Mutating a minibinder against a bacterial BolA family transcriptional regulator

Target sequence: MYREPRGSVTRAGVNPEEMQKRIETAIPGASARVEGADRHFSAVVVAPAFEGRTRVEQHQMIYALFREEMASEEVHALALRTCTPAEREKETQNVAGHP

Starting binder: PEIRYYLYMDLQLLQSEDFDTYSEKEISKIVRNLVSLAKRMSPRRRRILIRELERIKEKMEKILESDDENARKSAEIIIEELEKLIEFLRRMIQ

Folding the sequences together gives this model.
């Protein structure tokens, strides 16, 4: 079984798949969907780990995962929406709310 | 090096779609962090920051026209804090 050599952080830009994988690996139980290109990204992240935290704290948890890329401007913008699984469940009843 | 990370994070927080869920204390802390970062910037970088803050303030001023009371109240707090920060930065450049 072959596993790709670790992707270098020196690639011209991060990509949504790698960012999603990093979020889901670092935050247990997290489900992330990332979109974007050209250093401009958005992410929707649902995680039980967000319970009991403010939105600011939830966003900071995710930004901390991309500290190097934000410092190097490989990530110039990362727009976040975060919620708990319970909030996500209510949101399916109110589909128009958050994009 | 890490100045850019903290700067982009705090500016993104102020522009977040979730900004109307922030408490006044949280907004004040974000702005205090920006003040601390600005003290470590060159005058040229401070001028660039002023322009970005003015752009964010303009976005918030448009939100004052919204029918959403929570968004208006949060925007008012952010505008007030941004005005203080912009004034502080302008004095530092002189």
């Amino acid at each position: 079984m072959y596993r790709e050599p670790r992707g270098s952080v020196t690639r011209a830009g991060v990509n949504p798949e790698e960012m999603q994988k990093r979020i889901e690996t670092a935050i247990p139980g997290a489900s992330a969907r990332v979109e974007g290109a050209d250093r401009h990204f958005s992410a929707v992240v649902v995680a039980p780990a967000f319970e009991g935290r403010t939105r600011v704290e939830q966003h900071q948890m995710i930004y901390a995962l991309f500290r190097e890329e934000m410092a190097s401007e490989e990530v110039h913008a990362l727009a976040l929406r975060t919620c708990t699984p319970a909030e996500r469940e209510k949101e399916t009843q109110n589909v128009a709310g958050h994009p | 090096p890490e100045i850019r990370y903290y700067l982009y994070m705090d500016l993104q927080l102020l522009q977040s779609e979730d900004f109307d869920t922030y408490s006044e204390k949280e907004i004040s802390k974000i702005v205090r962090n920006l003040v601390s970062l600005a003290k470590r910037m060159s005058p040229r970088r401070r001028r660039i920051l002023i322009r970005e803050l003015e752009r964010i303030k303009e976005k918030m001023e448009k939100i004052l026209e919204s029918d959403d009371e929570n968004a208006r109240k949060s925007a008012e707090i952010i505008i007030e804090e941004l005005e203080k920060l912009i004034e502080f930065l302008r004095r530092m450049i002189q």

Nothing was tested at the bench: all structures and effects on binding are a model's predictions.

Step 1. Mutating the binder's Y to F at position 5 and Y to R at position 8, both in helix 1, was predicted to be beneficial. F5 gave up tyrosine's hydrogen bond to the target's A64 backbone and its contact with A71, but lay against Y63, A64, R67 and M70, a patch plausibly suited to a nonpolar ring. Position 8 exchanged the target's E73 and H76 for M70, and binder R4 lost its salt bridge to E73. Neither mutation could be credited alone, and the pair became the parent, the best design so far.

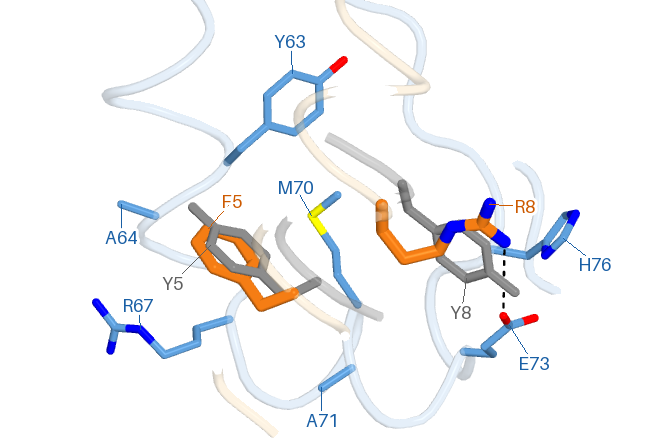
Y5F and Y8R near target Y63, R67, M70 and E73, with old side chains gray, new ones orange and target residues blue. In every panel, a dashed line is a polar contact in that particular model; some don't hold up in repeat predictions, and the text doesn't count them.

Step 2. Q to N at position 12, in helix 1, ranked better and was carried forward. The shorter amide still touched the target's Y63 and A77 and hydrogen-bonded to the L78 backbone, but now bonded to the H76 backbone too. Asparagine's reach seemed to match the exposed edge of this strand. Binder R8 also met target H76, while binder S16 gained hydrogen bonds to H59 and the L80 backbone.

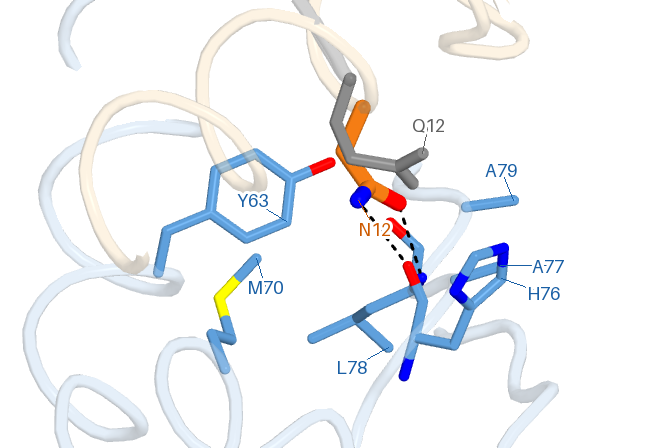
Q12N with target Y63, H76, A77 and L78.

Step 3. Together, M to E at position 9 and L to F at position 13 ranked far worse than the parent. In helix 1, E9 kept the target's Y63 but lost Q60, which F13 added to leucine's partners V56, H59 and Y63. Binder F5 lost target A64, and binder S16 its bond to H59. A partly buried charge or an oversized ring could have been responsible.

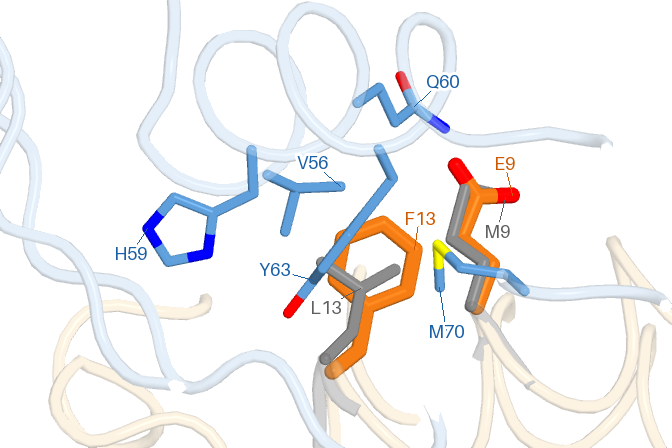
M9E and L13F with target V56, H59, Q60 and Y63.

Step 4. E to D at position 26, in helix 2, was predicted to be neutral, so the parent stayed. The shorter acid still touched the target's V56 but no longer hydrogen-bonded to T54, suggesting that this bond contributed little.

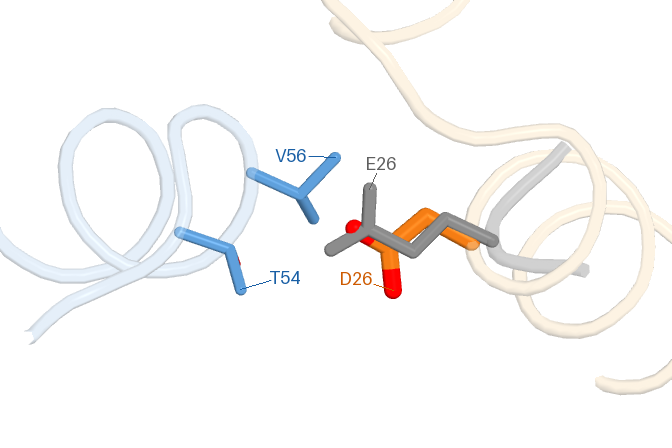
E26D with target T54 and V56.

Step 5. N to T at position 12 was computed to be strongly unfavorable. Threonine touched the target's Y63 and L78 but lost A77 and the hydrogen bonds to the H76 and L78 backbone; binder F5 also lost target A64. A hydroxyl on a short, branched side chain apparently could not replace the amide.

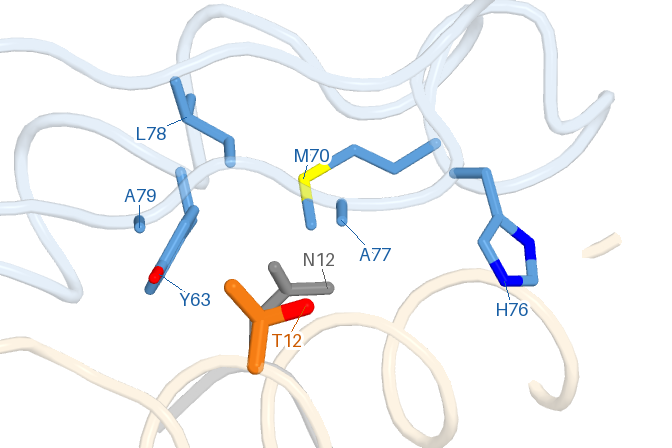
N12T with target Y63, H76, A77 and L78.

Step 6. D to M at position 18, in the loop after helix 1, was expected to help and joined the parent. Aspartate had touched the target's R55, H59 and R81, hydrogen-bonding to H59 and the T82 backbone. Methionine lay against all of these without the hydrogen bonds. Binder S16 also lost its bonds to H59 and L80, and binder Y22 its bond to H59. Even among basic residues, a flexible nonpolar chain may have gained more by covering surface than an acid did by bonding, since burying a charge is costly.

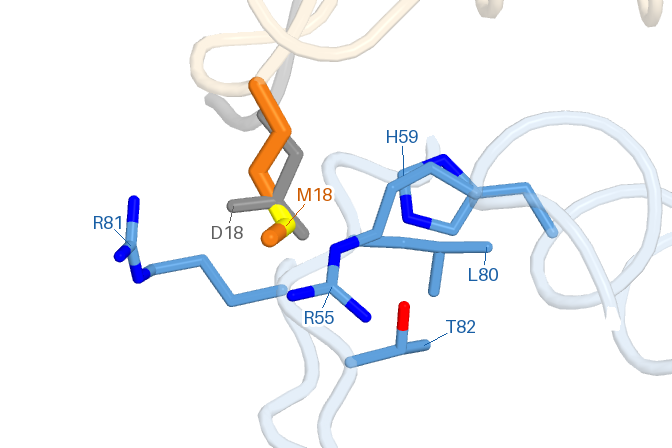
D18M with target R55, H59, R81 and T82.

Step 7. R to L at position 4 with A to V at the binder's position 71 ranked level with the parent and was not kept. Leucine, near the start of helix 1, touched the target's A71 as arginine had. Binder position 71, in helix 4, had no lasting target contact with either side chain.

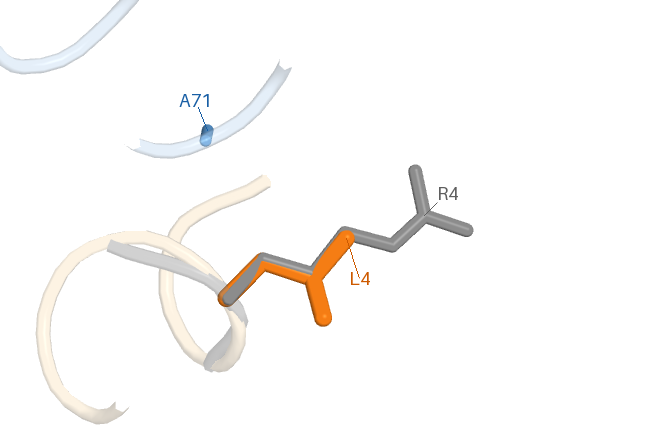
R4L with target A71.

Step 8. R to L at position 4, this time alone, was predicted to be neutral. The contact with target A71 persisted, so it apparently needed no positive charge. Binder M18 slipped off target T82 without evident cost, and the parent stood.

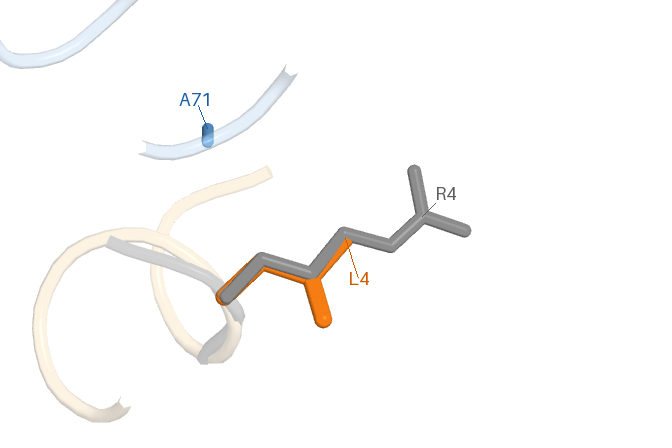
R4L beside the target's A71.

Step 9. Pairing R to L at position 4 with E to I at position 61 made no appreciable difference to the ranking. L4 again met target A71, while position 61, in helix 3, did not engage the target as either an acid or a hydrophobic residue. Neither mutation was retained.

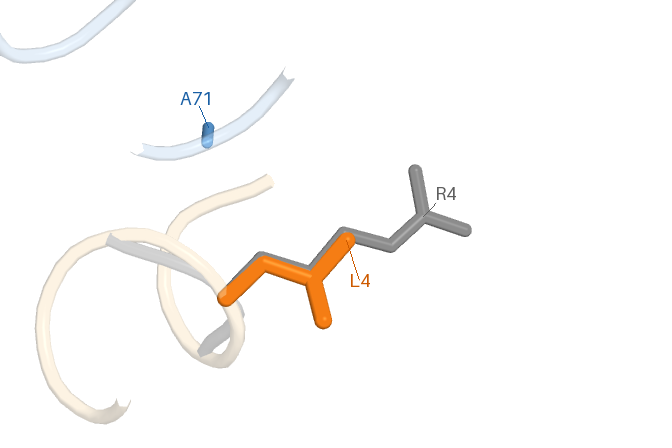
R4L and the target residue A71.

Step 10. T to S at position 21 with E to K at position 76 was computed to be neutral and was dropped. In the loop, serine kept threonine's contact with target R55, so the methyl group seemed dispensable. The charge reversal in the binder's helix 4 created no steady target contact.

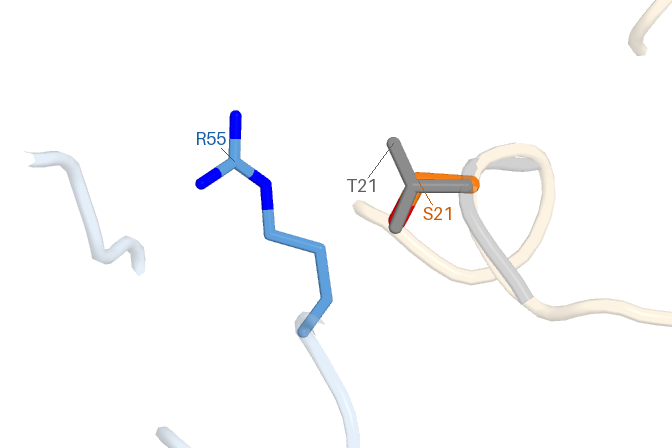
T21S with target R55.

Step 11. F to Q at position 88 ranked about the same as the parent, which remained in place. Neither side chain at this helix 4 position held a contact with the target. Removing an aromatic ring can affect a protein's own stability, which this outcome did not address.

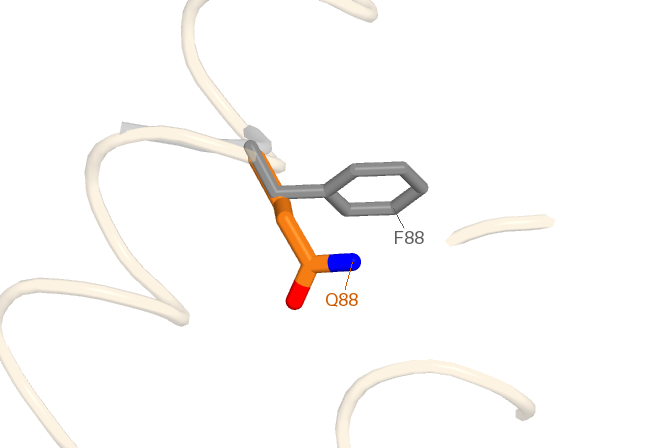
F88Q, with no target residue near enough to draw.

Step 12. K to R at position 62 was expected neither to help nor to hurt. It preserved a positive charge in helix 3, outside the interface, and was not adopted.

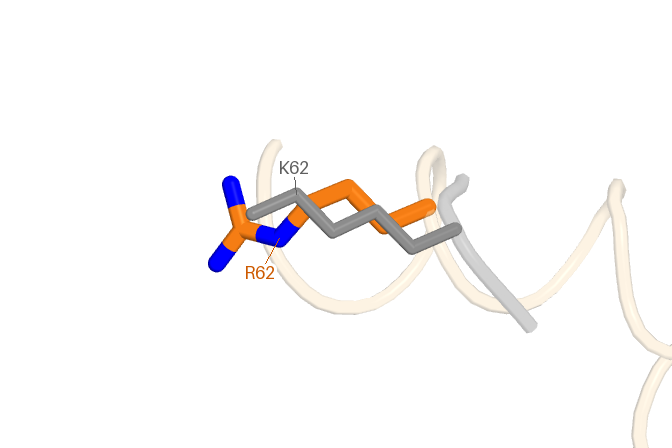
K62R, with no target residue close enough to show.

Step 13. R to K at position 4 combined with N to T at position 12 was predicted to be deleterious. K4 still touched target A71, but T12 retained only Y63 and lost the backbone hydrogen bonds. Binder L13 lost target V56, and M18 lost T82. New hydrogen bonds from binder Y6 to target R67 and binder Y22 to target H59, plus contact between binder I30 and target V56, did not compensate. Given step 5, threonine was the likelier cause.

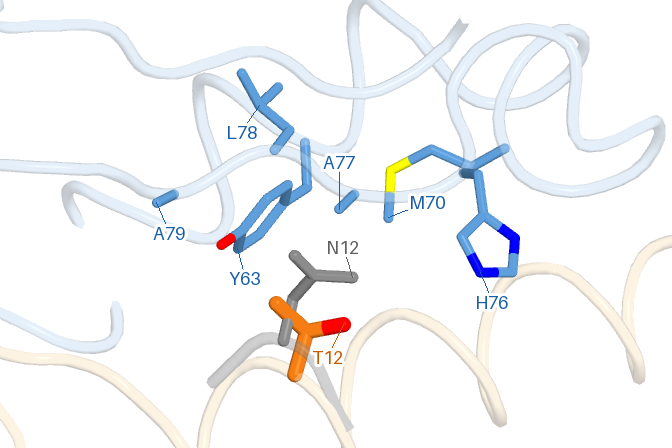
N12T beside target Y63, H76, A77 and L78.

Step 14. N to Y at position 12 with M to T at position 18 ranked far below the parent. Tyrosine reached the target's M70 and kept Y63, A77 and the H76 backbone bond, but lost the bond to L78. T18 only grazed H59, leaving R55, R81 and T82, and binder R8 moved from target H76 to E73. Both positions that had improved through single mutations were disturbed, so either could have driven the drop.

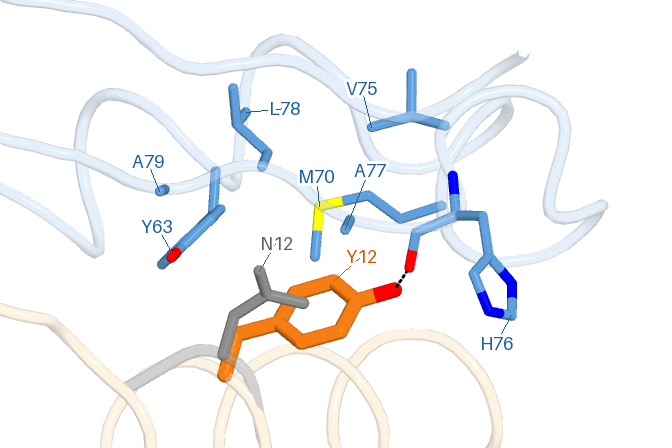
N12Y with target Y63, M70, H76, A77 and L78.

Step 15. Y to Q at position 6 and E to K at position 80 were jointly predicted to be neutral, leaving the parent unchanged. Neither position engaged the target steadily before or after, although position 6 lay in helix 1, directly beside the binder's F5.

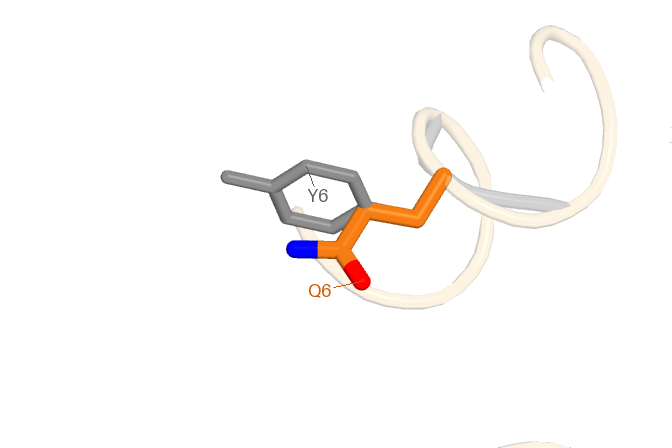
Y6Q, with no target residue within drawing range.

Step 16. F to Y at position 5 with E to L at position 26 was computed to be highly unfavorable. The parent's F5 had rested on target Y63, A64, R67 and M70, and its E26 on T54 and V56. The mutant could not be placed reliably on the target, so contacts offered no explanation. The starting design had accommodated Y5, which cast some suspicion on L26, but neither mutation was tested alone.

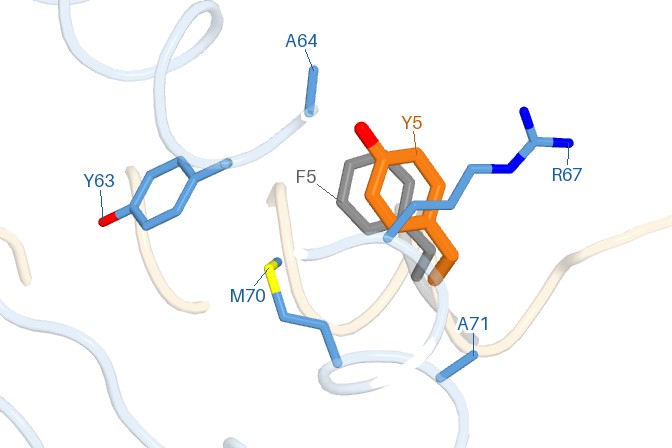
F5Y with target Y63, A64, R67 and M70.

Step 17. M to Q at position 9 ranked on a par with the parent and was not taken up. Glutamine kept target Y63 but lost Q60, and binder M18 lost T82. Because E9 had also lost Q60, that contact was unlikely to explain step 3; the charge or F13 remained the suspects.

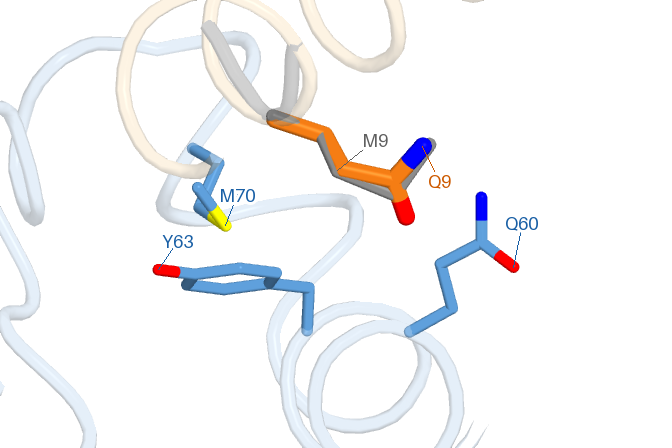
M9Q with target Q60, Y63 and M70.

The best design came from step 6 and ranked far better than the start, with a confidently predicted interface. It carried Y to F at position 5, Y to R at position 8, Q to N at position 12 and D to M at position 18.

Final binder: PEIRFYLRMDLNLLQSEMFDTYSEKEISKIVRNLVSLAKRMSPRRRRILIRELERIKEKMEKILESDDENARKSAEIIIEELEKLIEFLRRMIQ

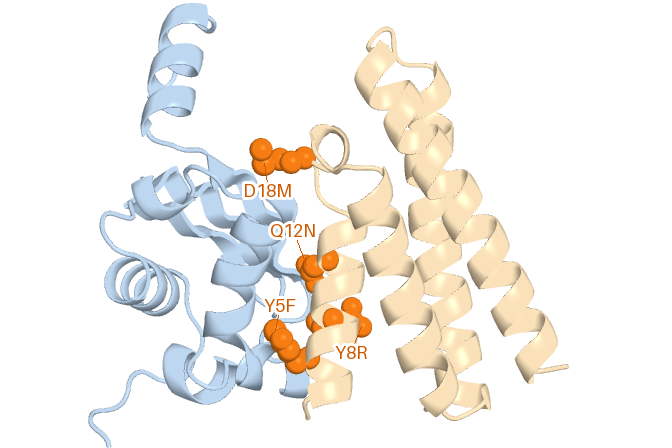
The final complex, with the target pale blue, the binder pale orange and side chains that differ from the start as orange spheres.

Against this target, the predictions favored a helix that covered Y63 with binder F5, M9, N12 and L13. Position 12 did best with a short amide bonding to the H76 and L78 backbone. Position 18 preferred methionine to aspartate, lying across the target's R55, H59, R81 and T82. F5 and R8 were favored as a pair, with R8 forming a salt bridge to target E73 in the final model. Leucine at position 13 sat against target V56 and H59, while binder Y22 and E26 also covered V56.

The predictions tolerated L at position 4, Q at 9, S at 21 and D at 26, and mutations outside the interface brought no gain. They argued against threonine at position 12 and against the binder pairs E9 with F13, Y12 with T18, and Y5 with L26.